Student: An arginine on a helix, with leucines nearby, marks this site on a glutaredoxin family protein from Poribacteria bacterium. The binder is a nanobody, and residues are numbered sequentially along each chain, not by an antibody scheme.

The target sequence: MVQQEVIIYTKRGDISSELLKKRFNREGVKYKEFDVSTDAEARKEMLELSGGQDIVPVVVMGERVLVGLESGR

The starting nanobody: QVQLQESGGGLVQPGGSLRLSCAASGSISGFDDLGWYRQAPGKQRELVAAIESDGTRHYADSVKGRFTISRDNAKNTVYLQMNSLKPEDTAVYYCTAFKGIFFDTYWGQGTQVTVSS

The two are predicted to dock like this:
Amino acid sequence: MVQQEVIIYTKRGDISSELLKKRFNREGVKYKEFDVSTDAEARKEMLELSGGQDIVPVVVMGERVLVGLESGR
Amino acid sequence: QVQLQESGGGLVQPGGSLRLSCAASGSISGFDDLGWYRQAPGKQRELVAAIESDGTRHYADSVKGRFTISRDNAKNTVYLQMNSLKPEDTAVYYCTAFKGIFFDTYWGQGTQVTVSS
Repeated sequence: MVQQEVIIYTKRGDISSELLKKRFNREGVKYKEFDVSTDAEARKEMLELSGGQDIVPVVVMGERVLVGLESGR
Repeated sequence: QVQLQESGGGLVQPGGSLRLSCAASGSISGFDDLGWYRQAPGKQRELVAAIESDGTRHYADSVKGRFTISRDNAKNTVYLQMNSLKPEDTAVYYCTAFKGIFFDTYWGQGTQVTVSS
């Protein structure tokens, strides 16, 4: 079980954001969500984390930041 | 290790249709999600359609009502039916598959779709 708070930055209507949330809910991952389409401060934070790219979802897990769903190697 | 190979791209007139296919070298039933990205020159990749293992389908607003994603697990193939095509749909289309909580991603090599008047 994940014991550390996970923060996600999402956009309403975005497929990748919806897939991420369903996956996290199914696996029991607890997270705090910020909707960047309605929260200007969250959008600013998201852009800083992503290096200025308008890409969602952005996931913060402790020291790790994941931008988008593309995490494969 | 699954390999994905797209086919079905080409040149089509506005208002036309294309059906993209994505053949997998192994079973697609083991992936959590399957999808199609597209990337136009100078733009970021955009996920335009996805289908979950439970059959739930998702579409970007820009393609809703025009594109349909489907899968045939027996043939290990994912499809994208594209109708009412517009010049804005011109892009390289990539088949993708996702697995795991961190979305390990598998990519095809891409197929060009060009919608030109």

Tutor: That is the target's Arg23, on a helical face with Leu19, Lys22 and Arg26. Every structure and outcome here is computed, and none is measured. Each variant swaps nanobody residues in the parent, the best design so far, and is compared with it.

Student: What does Phe103Ala + Thr105Ser do in CDR3?

Tutor: Predicted affinity falls. In the parent, Phe103 rests against target Leu19, Leu20, Arg23 and Leu69, while Thr105 hydrogen-bonds to the Leu69 backbone. The variant has no reliable pose. Removing the ring plausibly leaves a hydrophobic gap, but either swap could contribute.

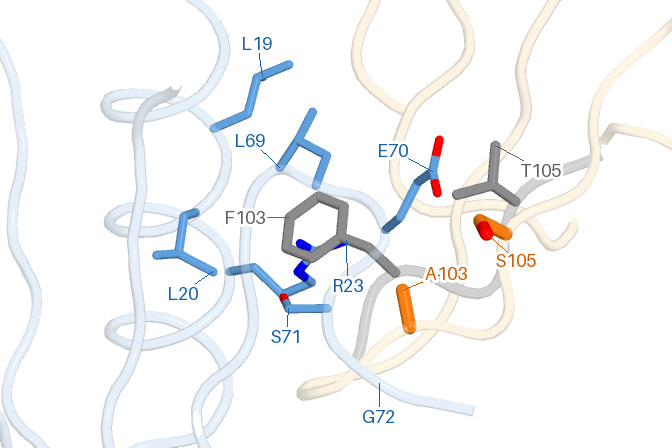
Phe103Ala + Thr105Ser near target Leu19, Leu20, Arg23 and Leu69, with old side chains gray, new ones orange and target residues blue. Each close-up shows one of several predicted models, with close polar atoms joined by dashes; the discussion ignores those that don't recur across predictions.

Student: And Gly100Trp + Phe102His, in the same loop?

Tutor: This is expected to be a weaker binder. Gly100's backbone hydrogen bond to target Arg23 gives way to tryptophan packing on Leu19, Leu20, Arg23 and Leu69. His102 fails to keep Phe102's contact with target Met61, and the binder's Asp33 and Asp54 lose salt bridges. New contacts elsewhere apparently do not compensate.

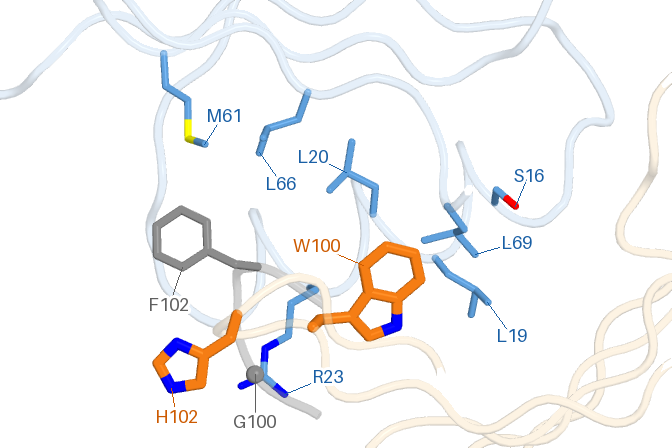
Gly100Trp + Phe102His with target Leu19, Leu20, Arg23, Met61 and Leu69.

Student: What about Asp32Ala in CDR1?

Tutor: Predicted affinity rises, and this becomes the parent. Asp32 forms salt bridges with target Arg23 and Arg26, whereas alanine simply packs against Arg26. The pose shifts: the binder's Glu52 now pairs with Arg26, Phe98 moves from target Leu69 to Arg23, and Tyr37 meets target Glu70, although Arg45 and Asp54 give up salt bridges. Exposed charge pairs compete with water, so the new seating may be worth more than those sacrificed.

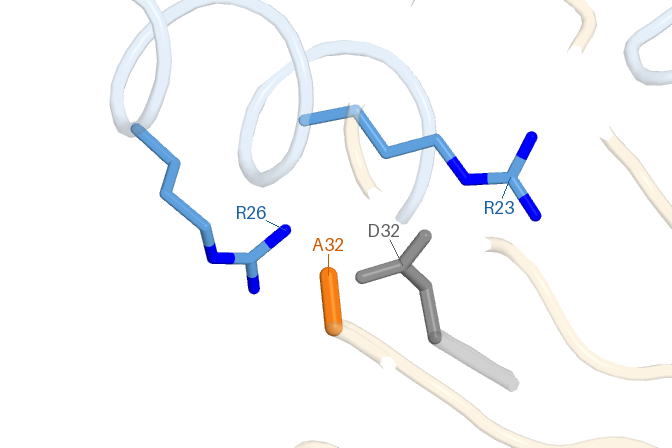
Asp32Ala beside target Arg23 and Arg26.

Student: How does Phe98His in CDR3 compare with that parent?

Tutor: Predicted affinity is essentially unchanged, so the parent stays. Histidine lies against target Arg23 as phenylalanine does, suggesting that either flat ring suits arginine's planar tip. The binder's Tyr37 gains a hydrogen bond to target Glu70, while Phe103 leaves target Met61.

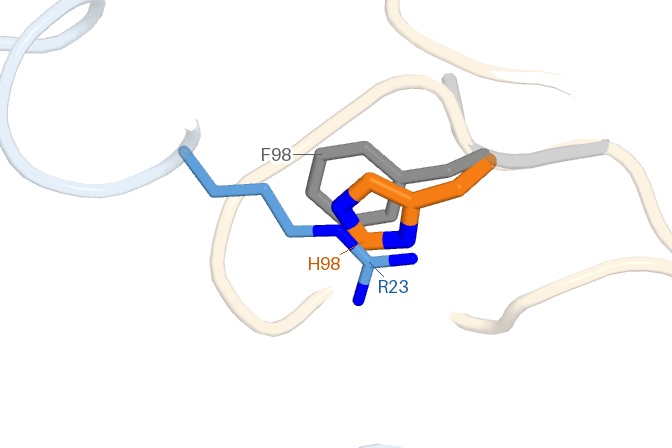
Phe98His beside target Arg23.

Student: And the combination Phe98His + Thr105Ser?

Tutor: There is no clear predicted gain or loss. His98 again meets target Arg23. In this parent Thr105 both packs on and hydrogen-bonds to target Glu70, and serine keeps only the bond. Threonine's methyl group therefore seems dispensable here.

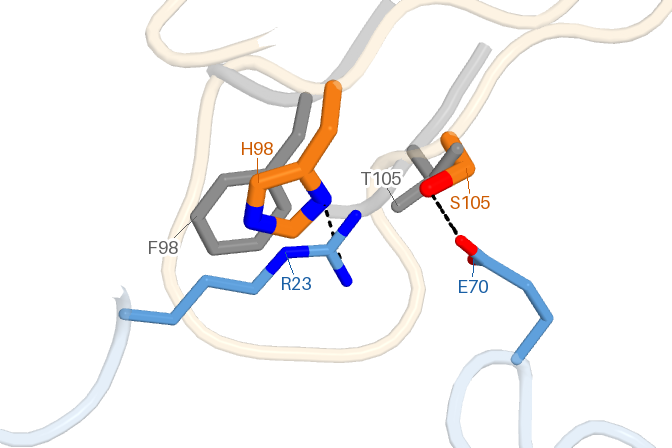
Phe98His + Thr105Ser with target Arg23 and Glu70.

Student: What happens with Asp33Glu in CDR1?

Tutor: Predicted affinity decreases. Asp33 sits against target Leu19 and pairs with Arg23. Glutamate keeps these contacts and also reaches Arg26, while the binder's Phe103 loses target Met61. The contacts do not readily explain the result, though a longer, more flexible side chain may cost more to hold in place.

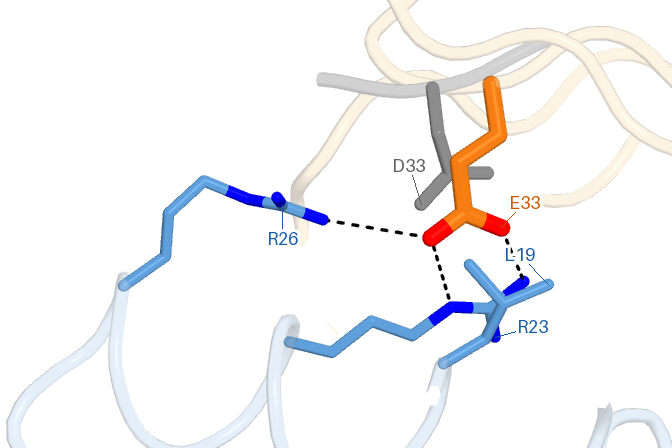
Asp33Glu with target Leu19, Arg23 and Arg26.

Student: What of Phe98Leu + Phe102Trp?

Tutor: It brings a large predicted loss. The parent's Phe98 covers target Arg23, and Phe102 nestles among target Phe24, Val29 and Met61. The variant cannot be placed confidently. Leucine lacks a flat face and tryptophan needs more room, but this pair cannot tell us which matters.

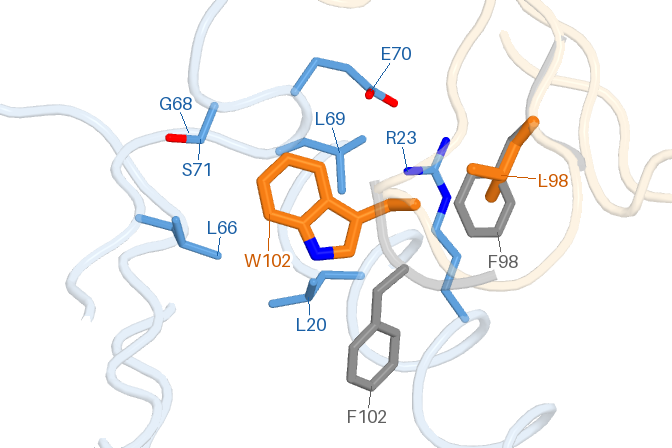
Phe98Leu + Phe102Trp laid onto the parent's pose, near target Leu20, Arg23, Leu66 and Leu69.

Student: How about Glu52Ala + Phe98Asp, spanning CDR2 and CDR3?

Tutor: Predicted affinity falls sharply, and no dependable pose emerges. Glu52 normally packs on target Leu19 and Lys22 and forms salt bridges with Lys22 and Arg26. Alanine has neither the reach nor the charge, and Asp98 removes the ring from target Arg23. Either could be costly.

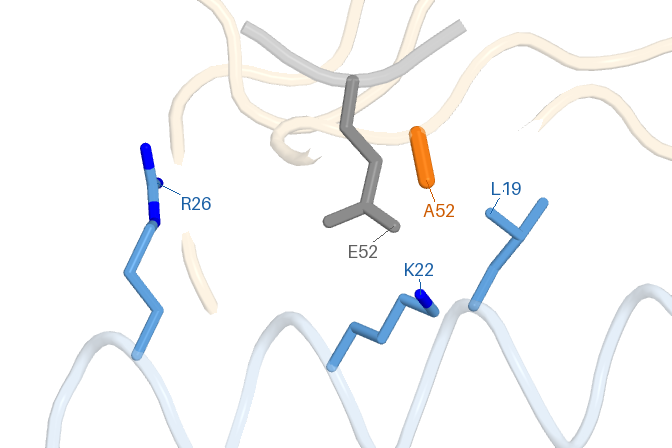
The Glu52Ala swap with target Leu19, Lys22 and Arg26.

Student: And Asp33Gln + Phe102Asn?

Tutor: Expect a much weaker binder. Gln33 lacks the charge that pairs with target Arg23, while Asn102 offers a small polar group to the greasy patch of target Phe24, Val29 and Met61. With both changed and the pose uncertain, their effects cannot be separated.

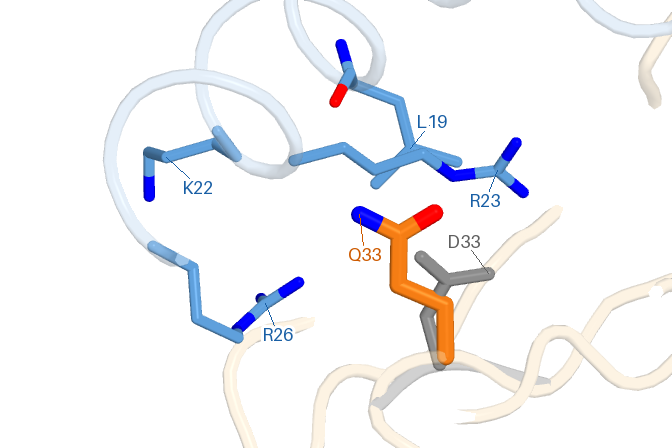
The Asp33Gln swap laid onto the parent's pose, near target Leu19, Lys22, Arg23 and Arg26.

Student: What does Phe98Met + Phe102Ser give?

Tutor: Predicted affinity decreases greatly. The rings that meet target Arg23 and the Met61 patch are both gone, and the model finds no convincing arrangement. Flexible methionine may be a poor stand-in for a ring, and serine is probably too small and polar to cover the patch.

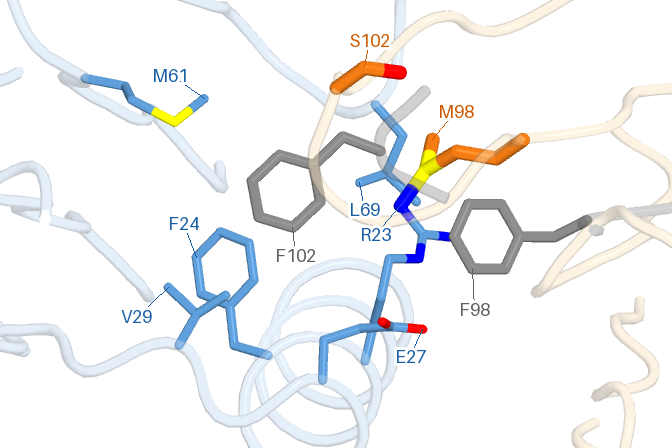
Phe98Met + Phe102Ser with target Arg23, Phe24, Val29 and Met61.

Student: How does Glu52Gln + Gly100Arg fare?

Tutor: The pair is expected to reduce affinity greatly. Glutamine keeps glutamate's shape but cannot form its salt bridges to target Lys22 and Arg26. Arginine replaces a glycine that only grazes target Glu27. Both swaps make the binder more positive opposite a basic helix, a possible cause, though no trustworthy pose confirms it.

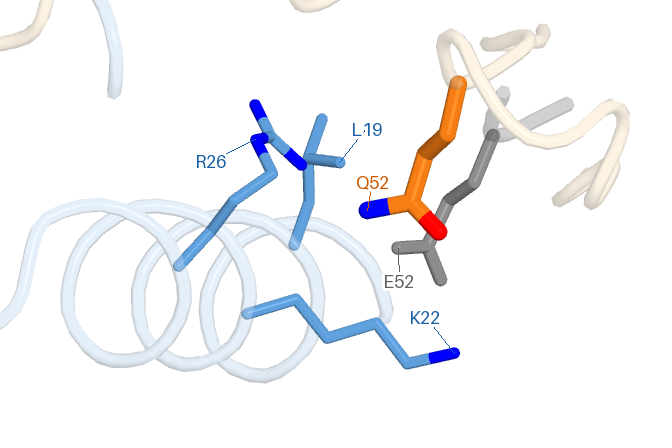
The Glu52Gln swap with target Leu19, Lys22 and Arg26.

Student: What about Phe102Leu alone?

Tutor: Predicted affinity holds about level, and the parent is retained. Leucine still touches target Phe24 but no longer packs on Val29 or Met61. A sizeable hydrophobic side chain seems sufficient here, even without a ring.

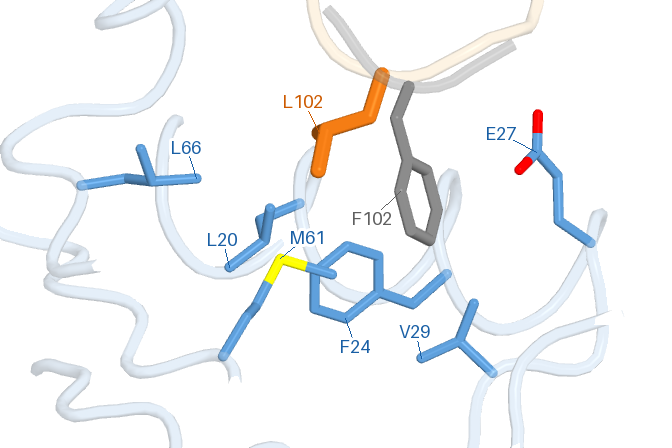
Phe102Leu with target Phe24, Val29 and Met61.

Student: And Phe98Asp by itself?

Tutor: The predicted loss is large. An acid might seem a natural partner for target Arg23, yet replacing the ring leaves no credible pose. Ring packing probably matters more here than opposite charge. Because this swap is so damaging alone, the earlier Glu52Ala + Phe98Asp variant says little about Glu52.

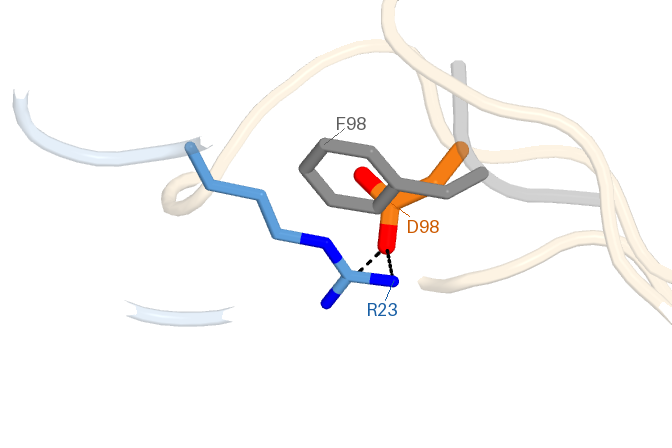
Phe98Asp beside target Arg23.

Student: What comes of Asp33Asn + His58Lys?

Tutor: Predicted affinity falls steeply. Asparagine resembles Asp33 but has no charge for target Arg23. In CDR2, lysine replaces a histidine that leans on target Ile15, adding positive charge near the basic helix. Poorer charge matching is plausible, but the pose is unresolved and neither swap is isolated.

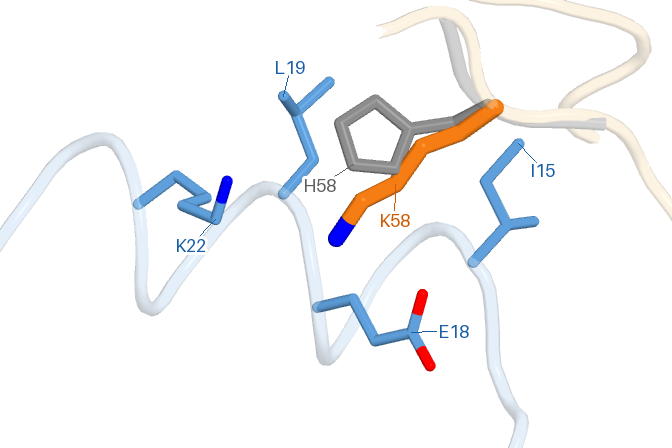
The His58Lys swap laid onto the parent's pose, near target Ile15, Glu18, Leu19 and Lys22.

Student: And Tyr59Ser, next door in CDR2?

Tutor: It is expected to bind about as well as the parent, which stays. Tyrosine and serine alike merely brush target Ile15, so this position appears peripheral. The binder's Tyr37 picks up a hydrogen bond to target Glu70 without evident benefit.

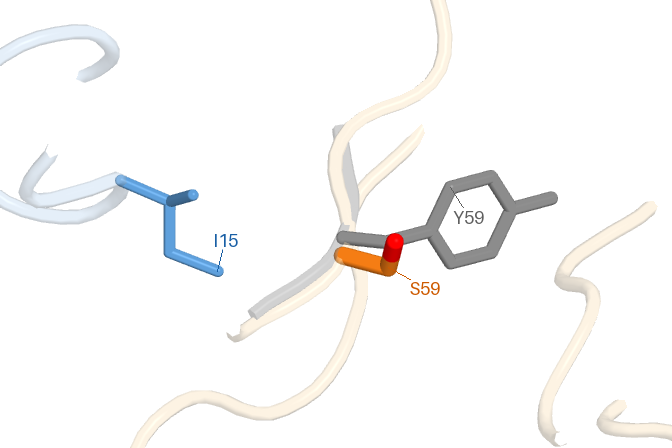
Tyr59Ser near target Ile15.

Student: What is the effect of Glu52Ile + His58Trp?

Tutor: This is expected to be a far weaker binder. Isoleucine cannot reproduce Glu52's salt bridges with target Lys22 and Arg26, and tryptophan brings extra bulk to where His58 meets target Ile15. No pose is well supported, so lost charge and crowding both remain possible explanations.

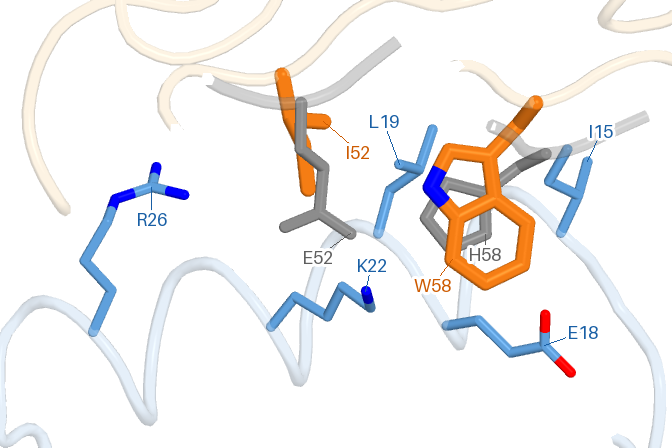
Glu52Ile + His58Trp with target Ile15, Leu19, Lys22 and Arg26.

Student: And Asp33Phe + His58Trp?

Tutor: Predicted affinity decreases by a wide margin, and the pose shifts. Phe33 packs on target Leu19 and Leu69, with no salt bridge to Arg23. Trp58 lies along target Glu18, Leu19 and Lys22 instead of Ile15. The binder's Phe98 also slips from Arg23 to Leu69, and Thr105 loses its bond to target Glu70. The added hydrophobic contact apparently cannot replace those interactions.

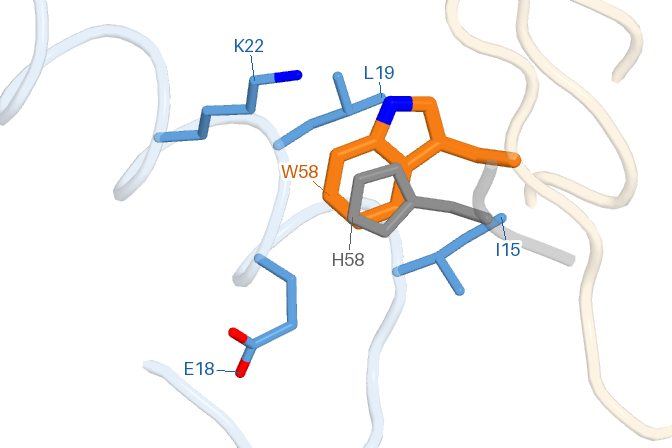
The His58Trp swap with target Ile15, Glu18, Leu19 and Lys22.

Student: What does Phe98His + Gly100Arg do?

Tutor: It is expected to enhance affinity, and it becomes the parent. His98 keeps the packing on target Arg23 and adds a hydrogen bond. Arg100, like glycine, scarcely reaches target Glu27. The binder's Ile101 gains packing on target Arg23 and Phe24, and Tyr37 bonds to Glu70, while Phe103 leaves Met61. Since Phe98His alone makes little difference, Arg100 seems to help in this combination, perhaps by shaping the loop; its own contacts do not explain the gain.

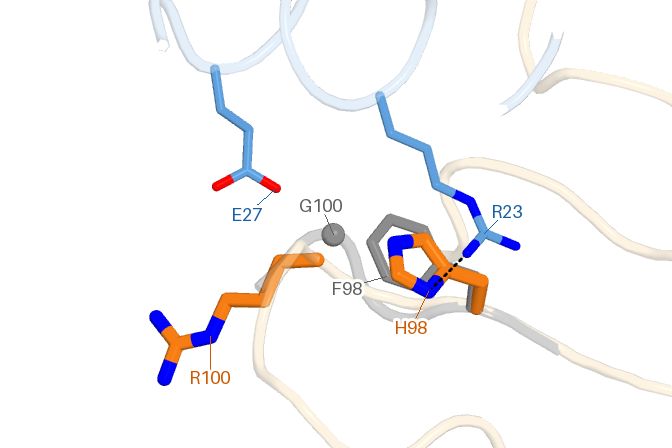
Phe98His + Gly100Arg with target Arg23 and Glu27.

Student: And Phe102Trp on that parent?

Tutor: Predicted affinity stays about the same, so the swap is not kept. Phe102 now rests on target Met61, and tryptophan extends the contact to Phe24. This tolerance casts suspicion on Leu98 in the earlier Phe98Leu + Phe102Trp variant, although the parents differ.

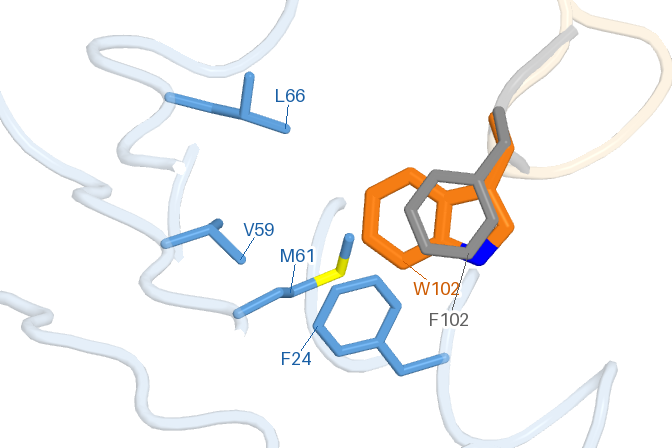
Phe102Trp with target Phe24, Val59, Met61 and Leu66.

Student: Which design is best overall?

Tutor: The one carrying Asp32Ala + Phe98His + Gly100Arg. It is expected to be a much stronger binder than the start, though its modelled interface is only moderately confident.

Its sequence: QVQLQESGGGLVQPGGSLRLSCAASGSISGFADLGWYRQAPGKQRELVAAIESDGTRHYADSVKGRFTISRDNAKNTVYLQMNSLKPEDTAVYYCTAHKRIFFDTYWGQGTQVTVSS

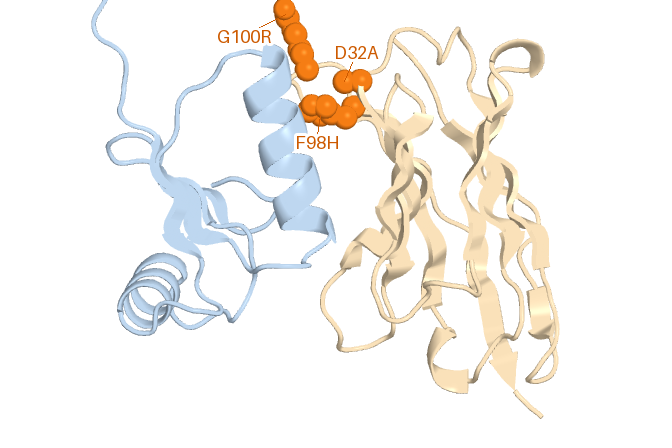
The whole final complex, with the target pale blue, the binder pale orange and side chains that differ from the start as orange spheres.

Student: So what does this target want from a binder?

Tutor: The predictions favor surrounding target Arg23 with a short acid at binder position 33, a flat ring at 98 and packing from Ile101, with His98 plus Arg100 the best combination seen. They prefer alanine to aspartate at 32, beside target Arg26. Glu52 suits target Lys22 and Arg26, and His58 suits Ile15, although both are only ever changed alongside another swap.

Toward target Phe24 and Met61, position 102 accepts phenylalanine, leucine or tryptophan. Hydroxyl groups on the binder's Thr105 and framework Tyr37 engage target Glu70, with Trp107 packing alongside. The framework's Leu47 and Gln44 add contact with target Ile15 and Ile55, respectively.

The predictions argue against aspartate at 98 and glutamate at 33. Less certainly, because the evidence comes from paired swaps, they disfavor neutralizing 33 or 52, leucine or methionine at 98, small polar residues at 102 and trimming Phe103. Extra salt bridges or bulk alone do not ensure a predicted gain.